Substitutions in a minibinder against a Fragilariopsis helicase-associated domain protein

The target was the helicase-associated domain-containing protein from Fragilariopsis cylindrus CCMP1102.

Target sequence, possibly a single domain of the protein: MQWGKMFQKLVAYKEKHKNTMVPSQYEEDPKLGRWVSTQRNFFKKNELPKERLDQLNSIGFVWRVRKKSKNVKWDDMFQKLVAYKKAYKHTLVPNQHKEDPKFGRWVSAQRQNFRKNGSFSLLVQAMKCHPCSNKKDKLLKERLDKLDSIGFV

Starting binder sequence: SAARRRMTAELLKRLIQTPVEPLEDETDEEAFNRPFDAIMEAGGFSYKEMQEISDQAFEEAMREEEEAKRRSQ

All structures and binding changes here were predicted by computation, not observed in experiments.

The first round combined E29M and Q51L in the binder. E29, in helix 2, had a hydrogen bond to target S37 and a salt bridge to target R40. Q51, in helix 3, lay against target F42 and P49 and hydrogen-bonded to R52 and the E47 backbone. Introducing the pair gave a large decline in predicted binding, so the start remained the working design. The variant could not be placed reliably on the target. Lost polar contacts were a plausible cause, but the substitutions were not separated.

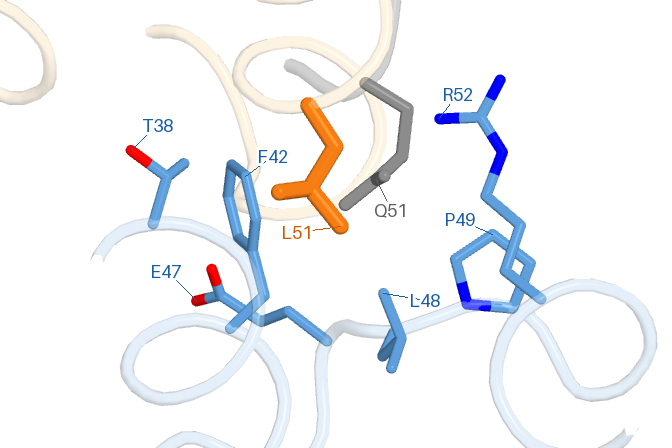
Binder Q51L near target F42, E47, P49 and R52, with the old side chain gray, the new one orange and target residues blue. Dashes in these pictures mark polar contacts in a single prediction; the text goes by what most predictions agree on, which may be fewer bonds.

Round two paired I16R with E65V. Binder I16, in helix 1, hydrogen-bonded through its backbone to target R34, while E65, in helix 3, formed a salt bridge with target K31. Relative to the working design, predicted binding deteriorated sharply, and both were dropped. No dependable binding geometry emerged. Adding a positive charge and removing a negative one probably suited this basic patch poorly.

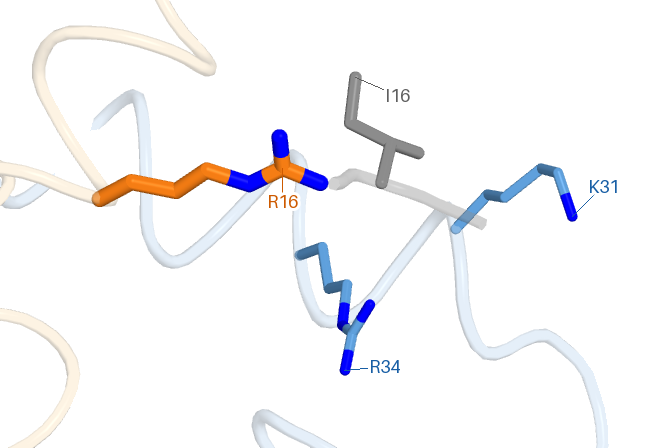
Binder I16R beside target K31 and R34.

Round three tried E59S in helix 3, where the glutamate touched target Q2. Predicted affinity was essentially unaltered, and E59 stayed. Serine still reached Q2, suggesting that this contact needed neither a long side chain nor a charge.

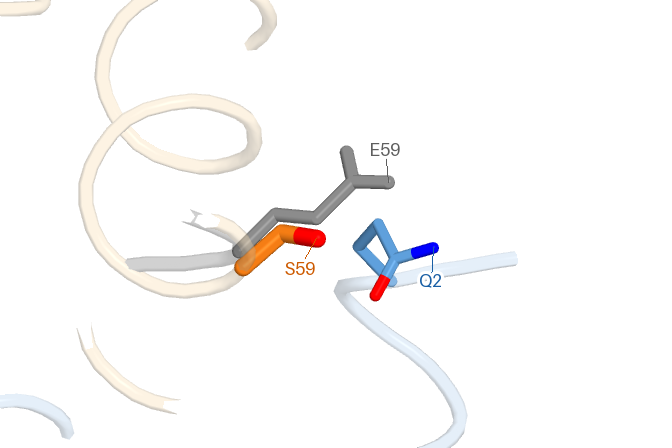
Binder E59S beside target Q2.

Round four brought V20L and F58Y. The backbone of binder loop residue V20 hydrogen-bonded to target Q25, and F58, in helix 3, rested against target R34, W35 and T38. The short version was worse predicted binding, and neither was kept. Y58 added hydrogen bonds to T38 and the target backbone at R34 and W35, but the binder shifted. L20 had no persistent contact, binder L15 and T18 lost their backbone bonds to target R34, and binder F36 left T38. Accommodating the hydroxyl may have cost more than it returned, though V20L could also have been responsible.

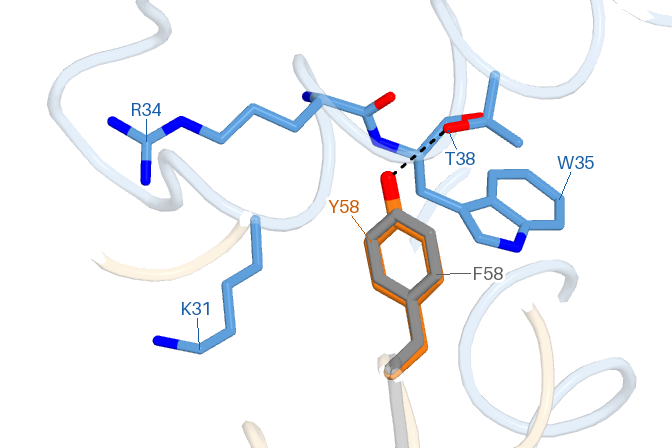
Binder F58Y among target K31, R34, W35 and T38.

Round five combined D28R, at a helix 2 residue touching target Q25, with F58E, at the ring lying against target R34, W35 and T38. Together they produced a steep fall in predicted binding and were discarded. There was no trustworthy complex to inspect. Putting a carboxylate where an aromatic ring had been sheltered was probably costly, although the charge reversal at 28 may have contributed.

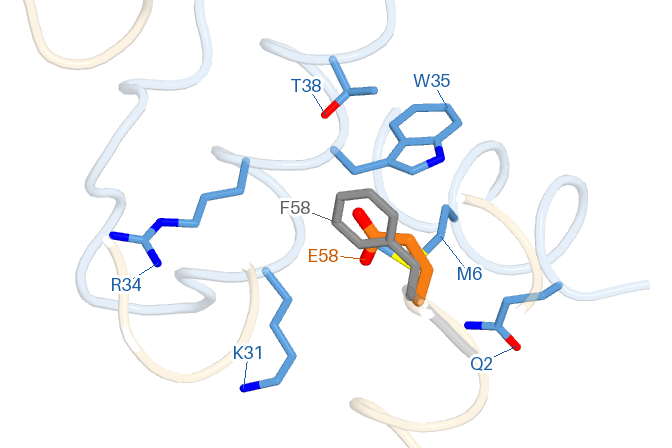
Binder F58E with target Q2, R34, W35 and T38.

Round six tested I16K and D55N. Binder I16 had its backbone bond to target R34, and D55, in helix 3, had a salt bridge to target R52. Against the working design, modelled binding deteriorated greatly, and the pair was left behind. The binder found no convincing placement. Lysine might have been repelled by target K31 and R34, while neutral asparagine could not preserve the salt bridge.

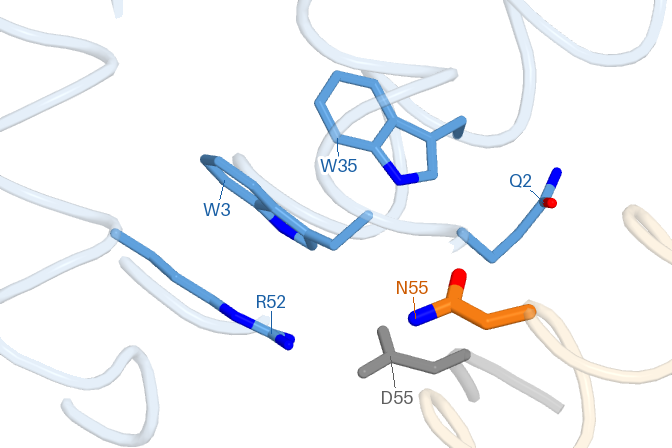
Binder D55N near target Q2, W3, W35 and R52.

Round seven again removed that bridge to target R52 with D55N, now alongside D25E, at a binder loop residue paired with target K135. Predicted affinity was severely compromised, and neither was retained. The bound arrangement was again uncertain. Since D25E preserved its charge, suspicion fell on D55N, although it was never tested alone.

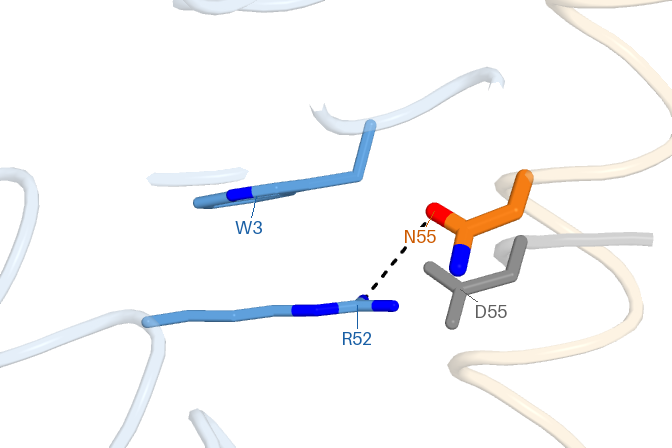
Binder D55N with target W3 and R52.

Round eight tried D28E, lengthening the helix 2 acid that touched target Q25. In short, predicted binding hardly changed, and D28 stayed. Glutamate made the same contact, so the extra reach apparently offered nothing useful.

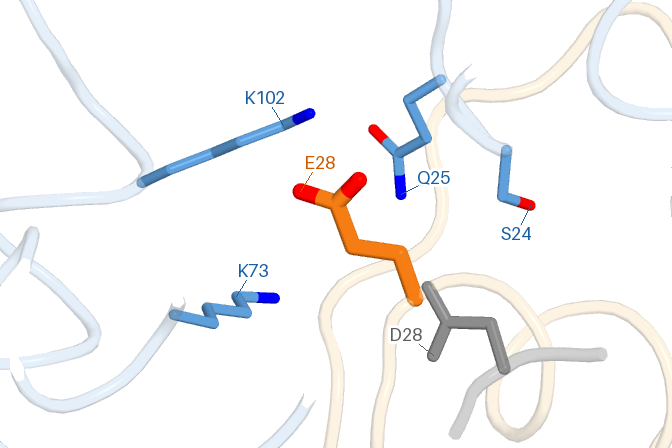
Binder D28E near target S24, Q25, K73 and K102.

Round nine joined L15G with S54T. Binder L15, in helix 1, made a backbone hydrogen bond to target R34, and S54, in helix 3, sat against target F42. Introducing both caused a large drop in expected binding, and they were set aside. No reliable contacts could be read. Glycine could have loosened the helix, or threonine's extra methyl could have crowded F42.

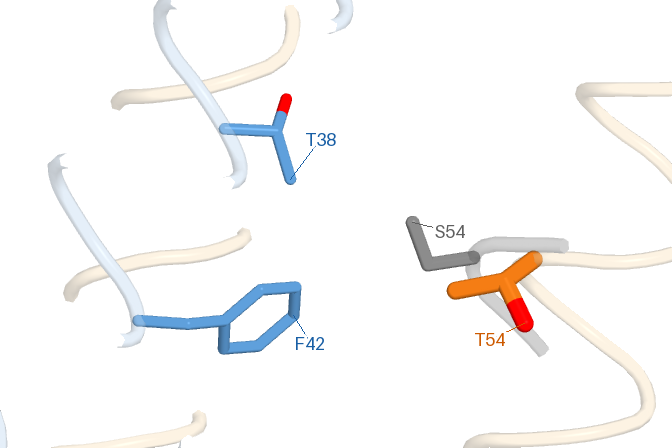
Binder S54T beside target T38 and F42.

Round ten tested F32Y in helix 2, where the phenylalanine leaned on target R34. Relative to the working design, predicted binding improved, and F32Y was carried forward. Tyrosine kept the R34 contact, extended to target S37 and T38, and hydrogen-bonded to T38. Binder E24 also gained contacts with target K70 and N71. The likely advantage was a hydroxyl that found a polar partner while the ring stayed against the arginine.

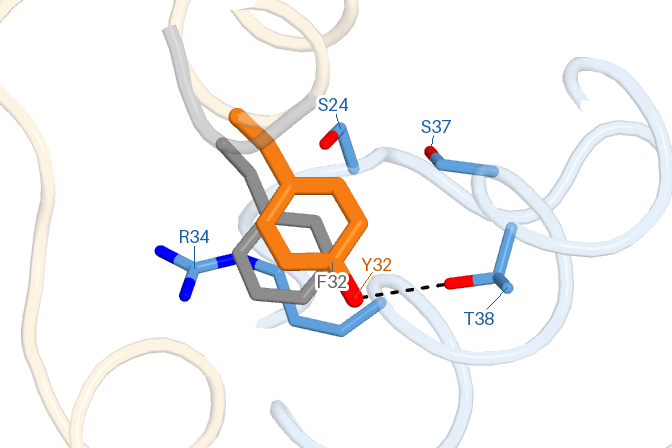
Binder F32Y among target S24, R34, S37 and T38.

Round eleven combined I16V and D25G. In the new working design, binder I16 only grazed target K31 and R34, and loop residue D25 only brushed target S69 and N71. Predicted affinity was badly compromised, so both were dropped. The variant had no well-defined placement, and such faint contacts did not explain so large a loss.

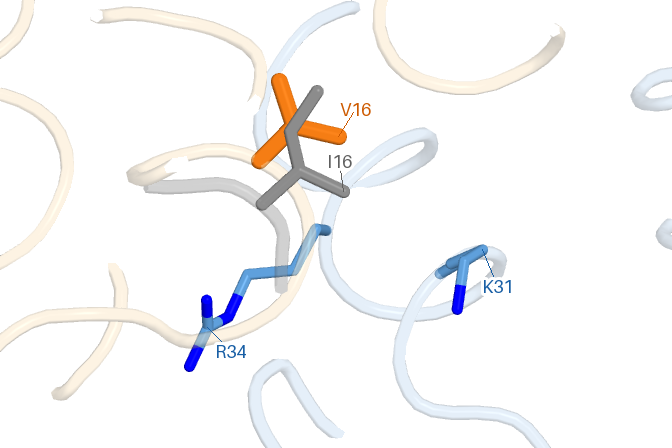
Binder I16V beside target K31 and R34.

Round twelve tried D37N in helix 2, where aspartate hydrogen-bonded to target N41 and formed a salt bridge with target K45. The upshot was weaker predicted binding, and D37 stayed. Asparagine hydrogen-bonded to both partners, and binder E41 took over the bridge to K45. However, the binder moved, and its loop residues E21 and E24 lost contacts around target K70 and N71. The charge at 37 seemed to help position the binder in a way that hydrogen bonds alone did not.

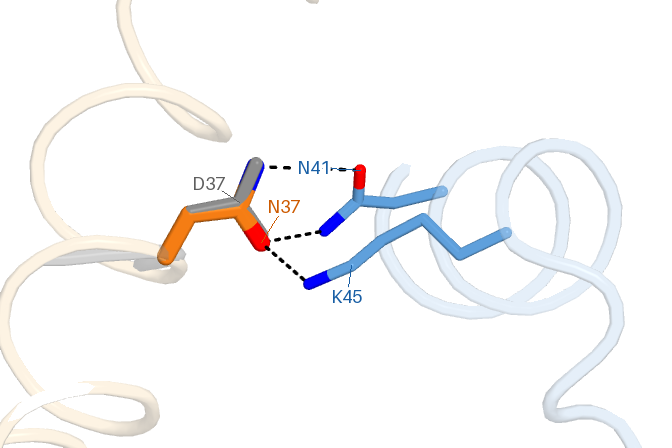
Binder D37N with target N41 and K45.

Round thirteen made E29R, at the helix 2 glutamate that engaged target S37 and R40. This substitution alone brought a large decline in predicted binding and was rejected. No credible bound structure resulted. Arginine presumably turned attraction to R40 into repulsion, and a need for an acid here would also fit the earlier variant containing E29M.

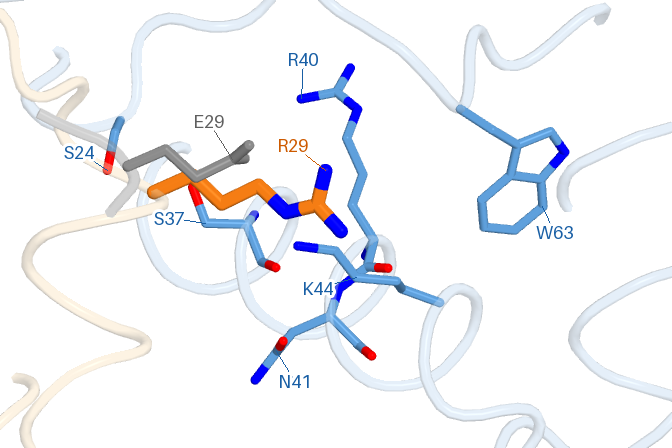
Binder E29R near target S37, R40, N41 and K44.

Round fourteen paired Q51L and A61L, both in helix 3. Binder Q51 touched target F42 and P49 and hydrogen-bonded to R52 and the E47 backbone, while A61 touched target K31. Compared with the working design, predicted binding improved, and both joined F32Y. L51 gave up the hydrogen bonds but stayed against F42 and P49, and L61 lay against K31. Binder Y47 gained contact with F42, and binder P22 made a backbone bond to target K70 as E24 let go of K70 and N71.

Leucine plausibly suited the nonpolar rings of F42 and P49 and the hydrocarbon stem of K31, but neither substitution could take sole credit. The result also pointed toward E29M as the likelier problem in round one.

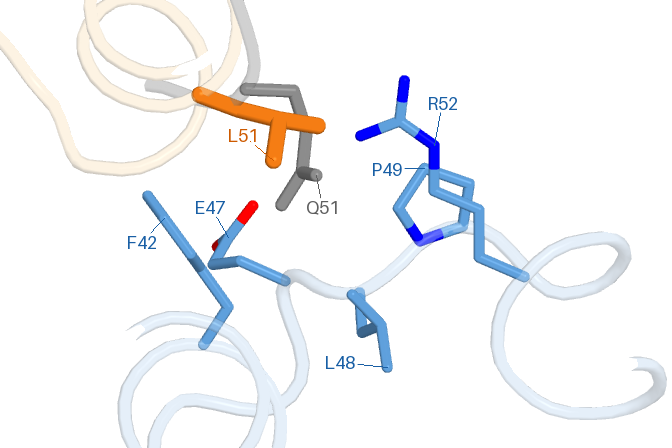
Binder Q51L among target F42, E47, L48, P49 and R52.

Round fifteen tested M40Q, at a helix 2 position with no lasting target contact. Predicted affinity was about the same, and M40 stayed. Glutamine just skimmed target K45, so the position was probably too peripheral for this exchange to matter.

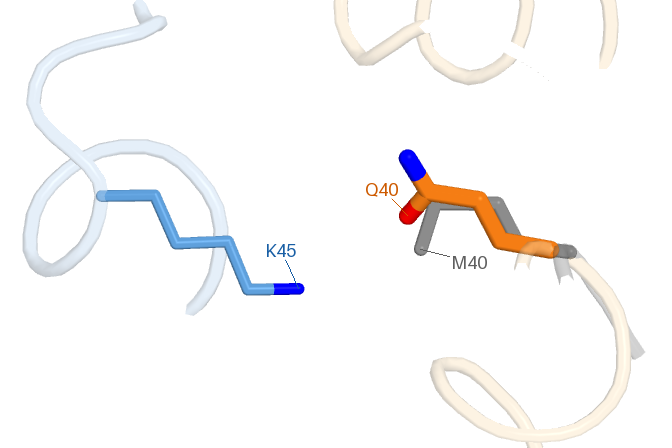
Binder M40Q near target K45.

Round sixteen tried Y47N in helix 3, where tyrosine lay across target F42, K45 and E47. The short answer was no real change in predicted binding, and Y47 remained. Asparagine kept K45 and E47 but lost F42, implying that the ring's contact there was dispensable.

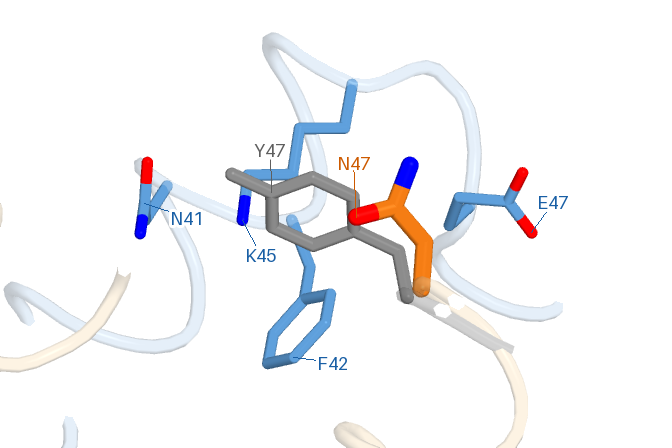
Binder Y47N with target N41, F42, K45 and E47.

Round seventeen repeated Y47N at that site and added T18S, at a binder loop residue whose backbone bonded to target R34. Introducing the two gave no appreciable shift in computed binding, and neither was adopted. S18 kept the bond, as might be expected of a backbone interaction. N47 now hydrogen-bonded to target K45, with no evident net benefit.

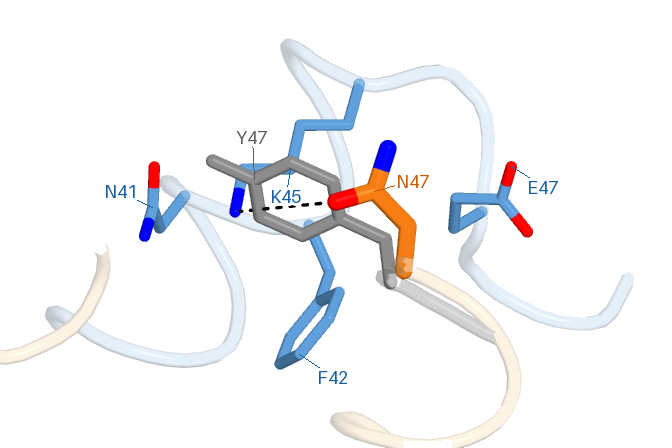
Binder Y47N beside target N41, F42, K45 and E47.

Round eighteen made F58H, at the helix 3 ring now nestled among target Q2, R34, W35 and T38. Relative to the working design, predicted binding deteriorated sharply, and F58 stayed. Histidine touched target K31, R34 and W35 but no longer Q2 or T38. The binder shifted, its Y32 lost packing against T38, and its own R34 approached the similarly charged target K136. The smaller, more polar ring probably filled the site poorly.

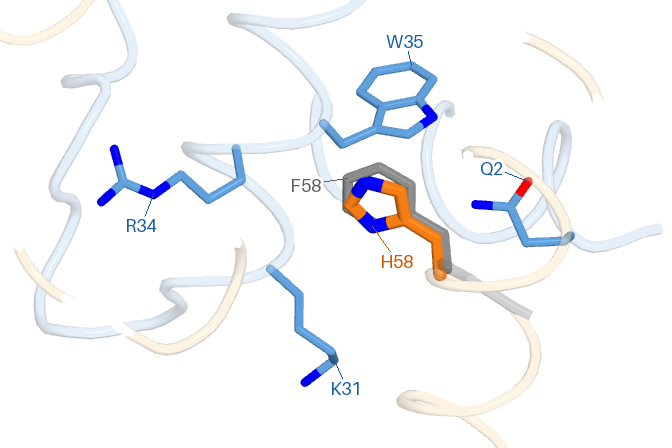
Binder F58H among target Q2, K31, R34 and W35.

Round nineteen combined I16E and D37S. Binder I16 now rested against target K31 and R34, and D37 hydrogen-bonded to target N41. Predicted affinity was heavily compromised, and both were discarded. The complex could not be modelled with confidence. Glutamate may have sacrificed nonpolar packing despite its complementary charge, and serine removed the acid that had seemed useful in round twelve.

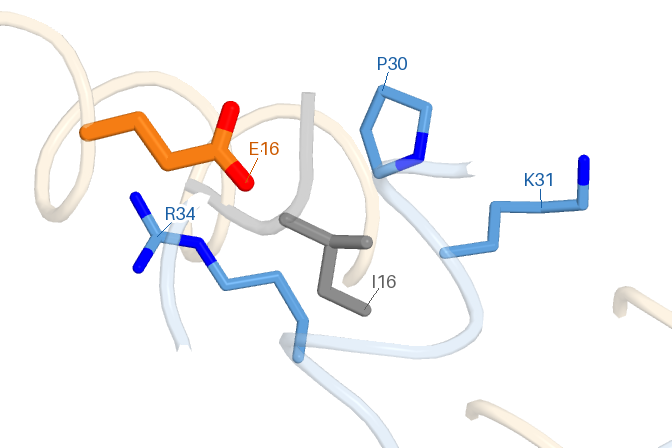
Binder I16E near target P30, K31 and R34.

The best design overall came from round fourteen. It carried F32Y, Q51L and A61L, had a confidently modelled interface, and was predicted to bind far better than the start.

Its sequence: SAARRRMTAELLKRLIQTPVEPLEDETDEEAYNRPFDAIMEAGGFSYKEMLEISDQAFEELMREEEEAKRRSQ

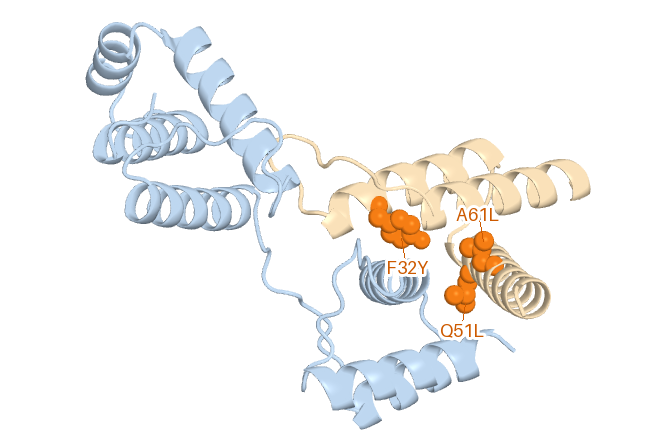
The whole final complex, with the target pale blue, the binder pale orange and the side chains that differ from the start as orange spheres.

For this target, the predictions favored aromatic and nonpolar side chains along the helix running from target K31 to F42. Binder position 58 did best as phenylalanine against target R34, W35 and T38, and position 32 as tyrosine bonded to T38. Binder F36 covered T38 and F42 but was never varied. Leucines at binder 51 and 61 were favored as a pair.

Around that core, the predictions favored acids facing the target's basic and polar residues. The evidence was clearest for binder E29, at target S37 and R40, and binder D37, near target N41 and K45. Support for binder D55 opposite R52 and E65 opposite K31 came only from paired substitutions. Binder positions 28, 40, 47 and 59 tolerated D28E, M40Q, Y47N and E59S without predicted gain.

The things to avoid, on these predictions, were reversing the charge at binder 29, neutralizing 37, and putting a more polar residue at 58. Every pair that altered binder L15, I16 or S54 also fared much worse, so keeping those residues was the safer choice, though their individual roles remained unresolved.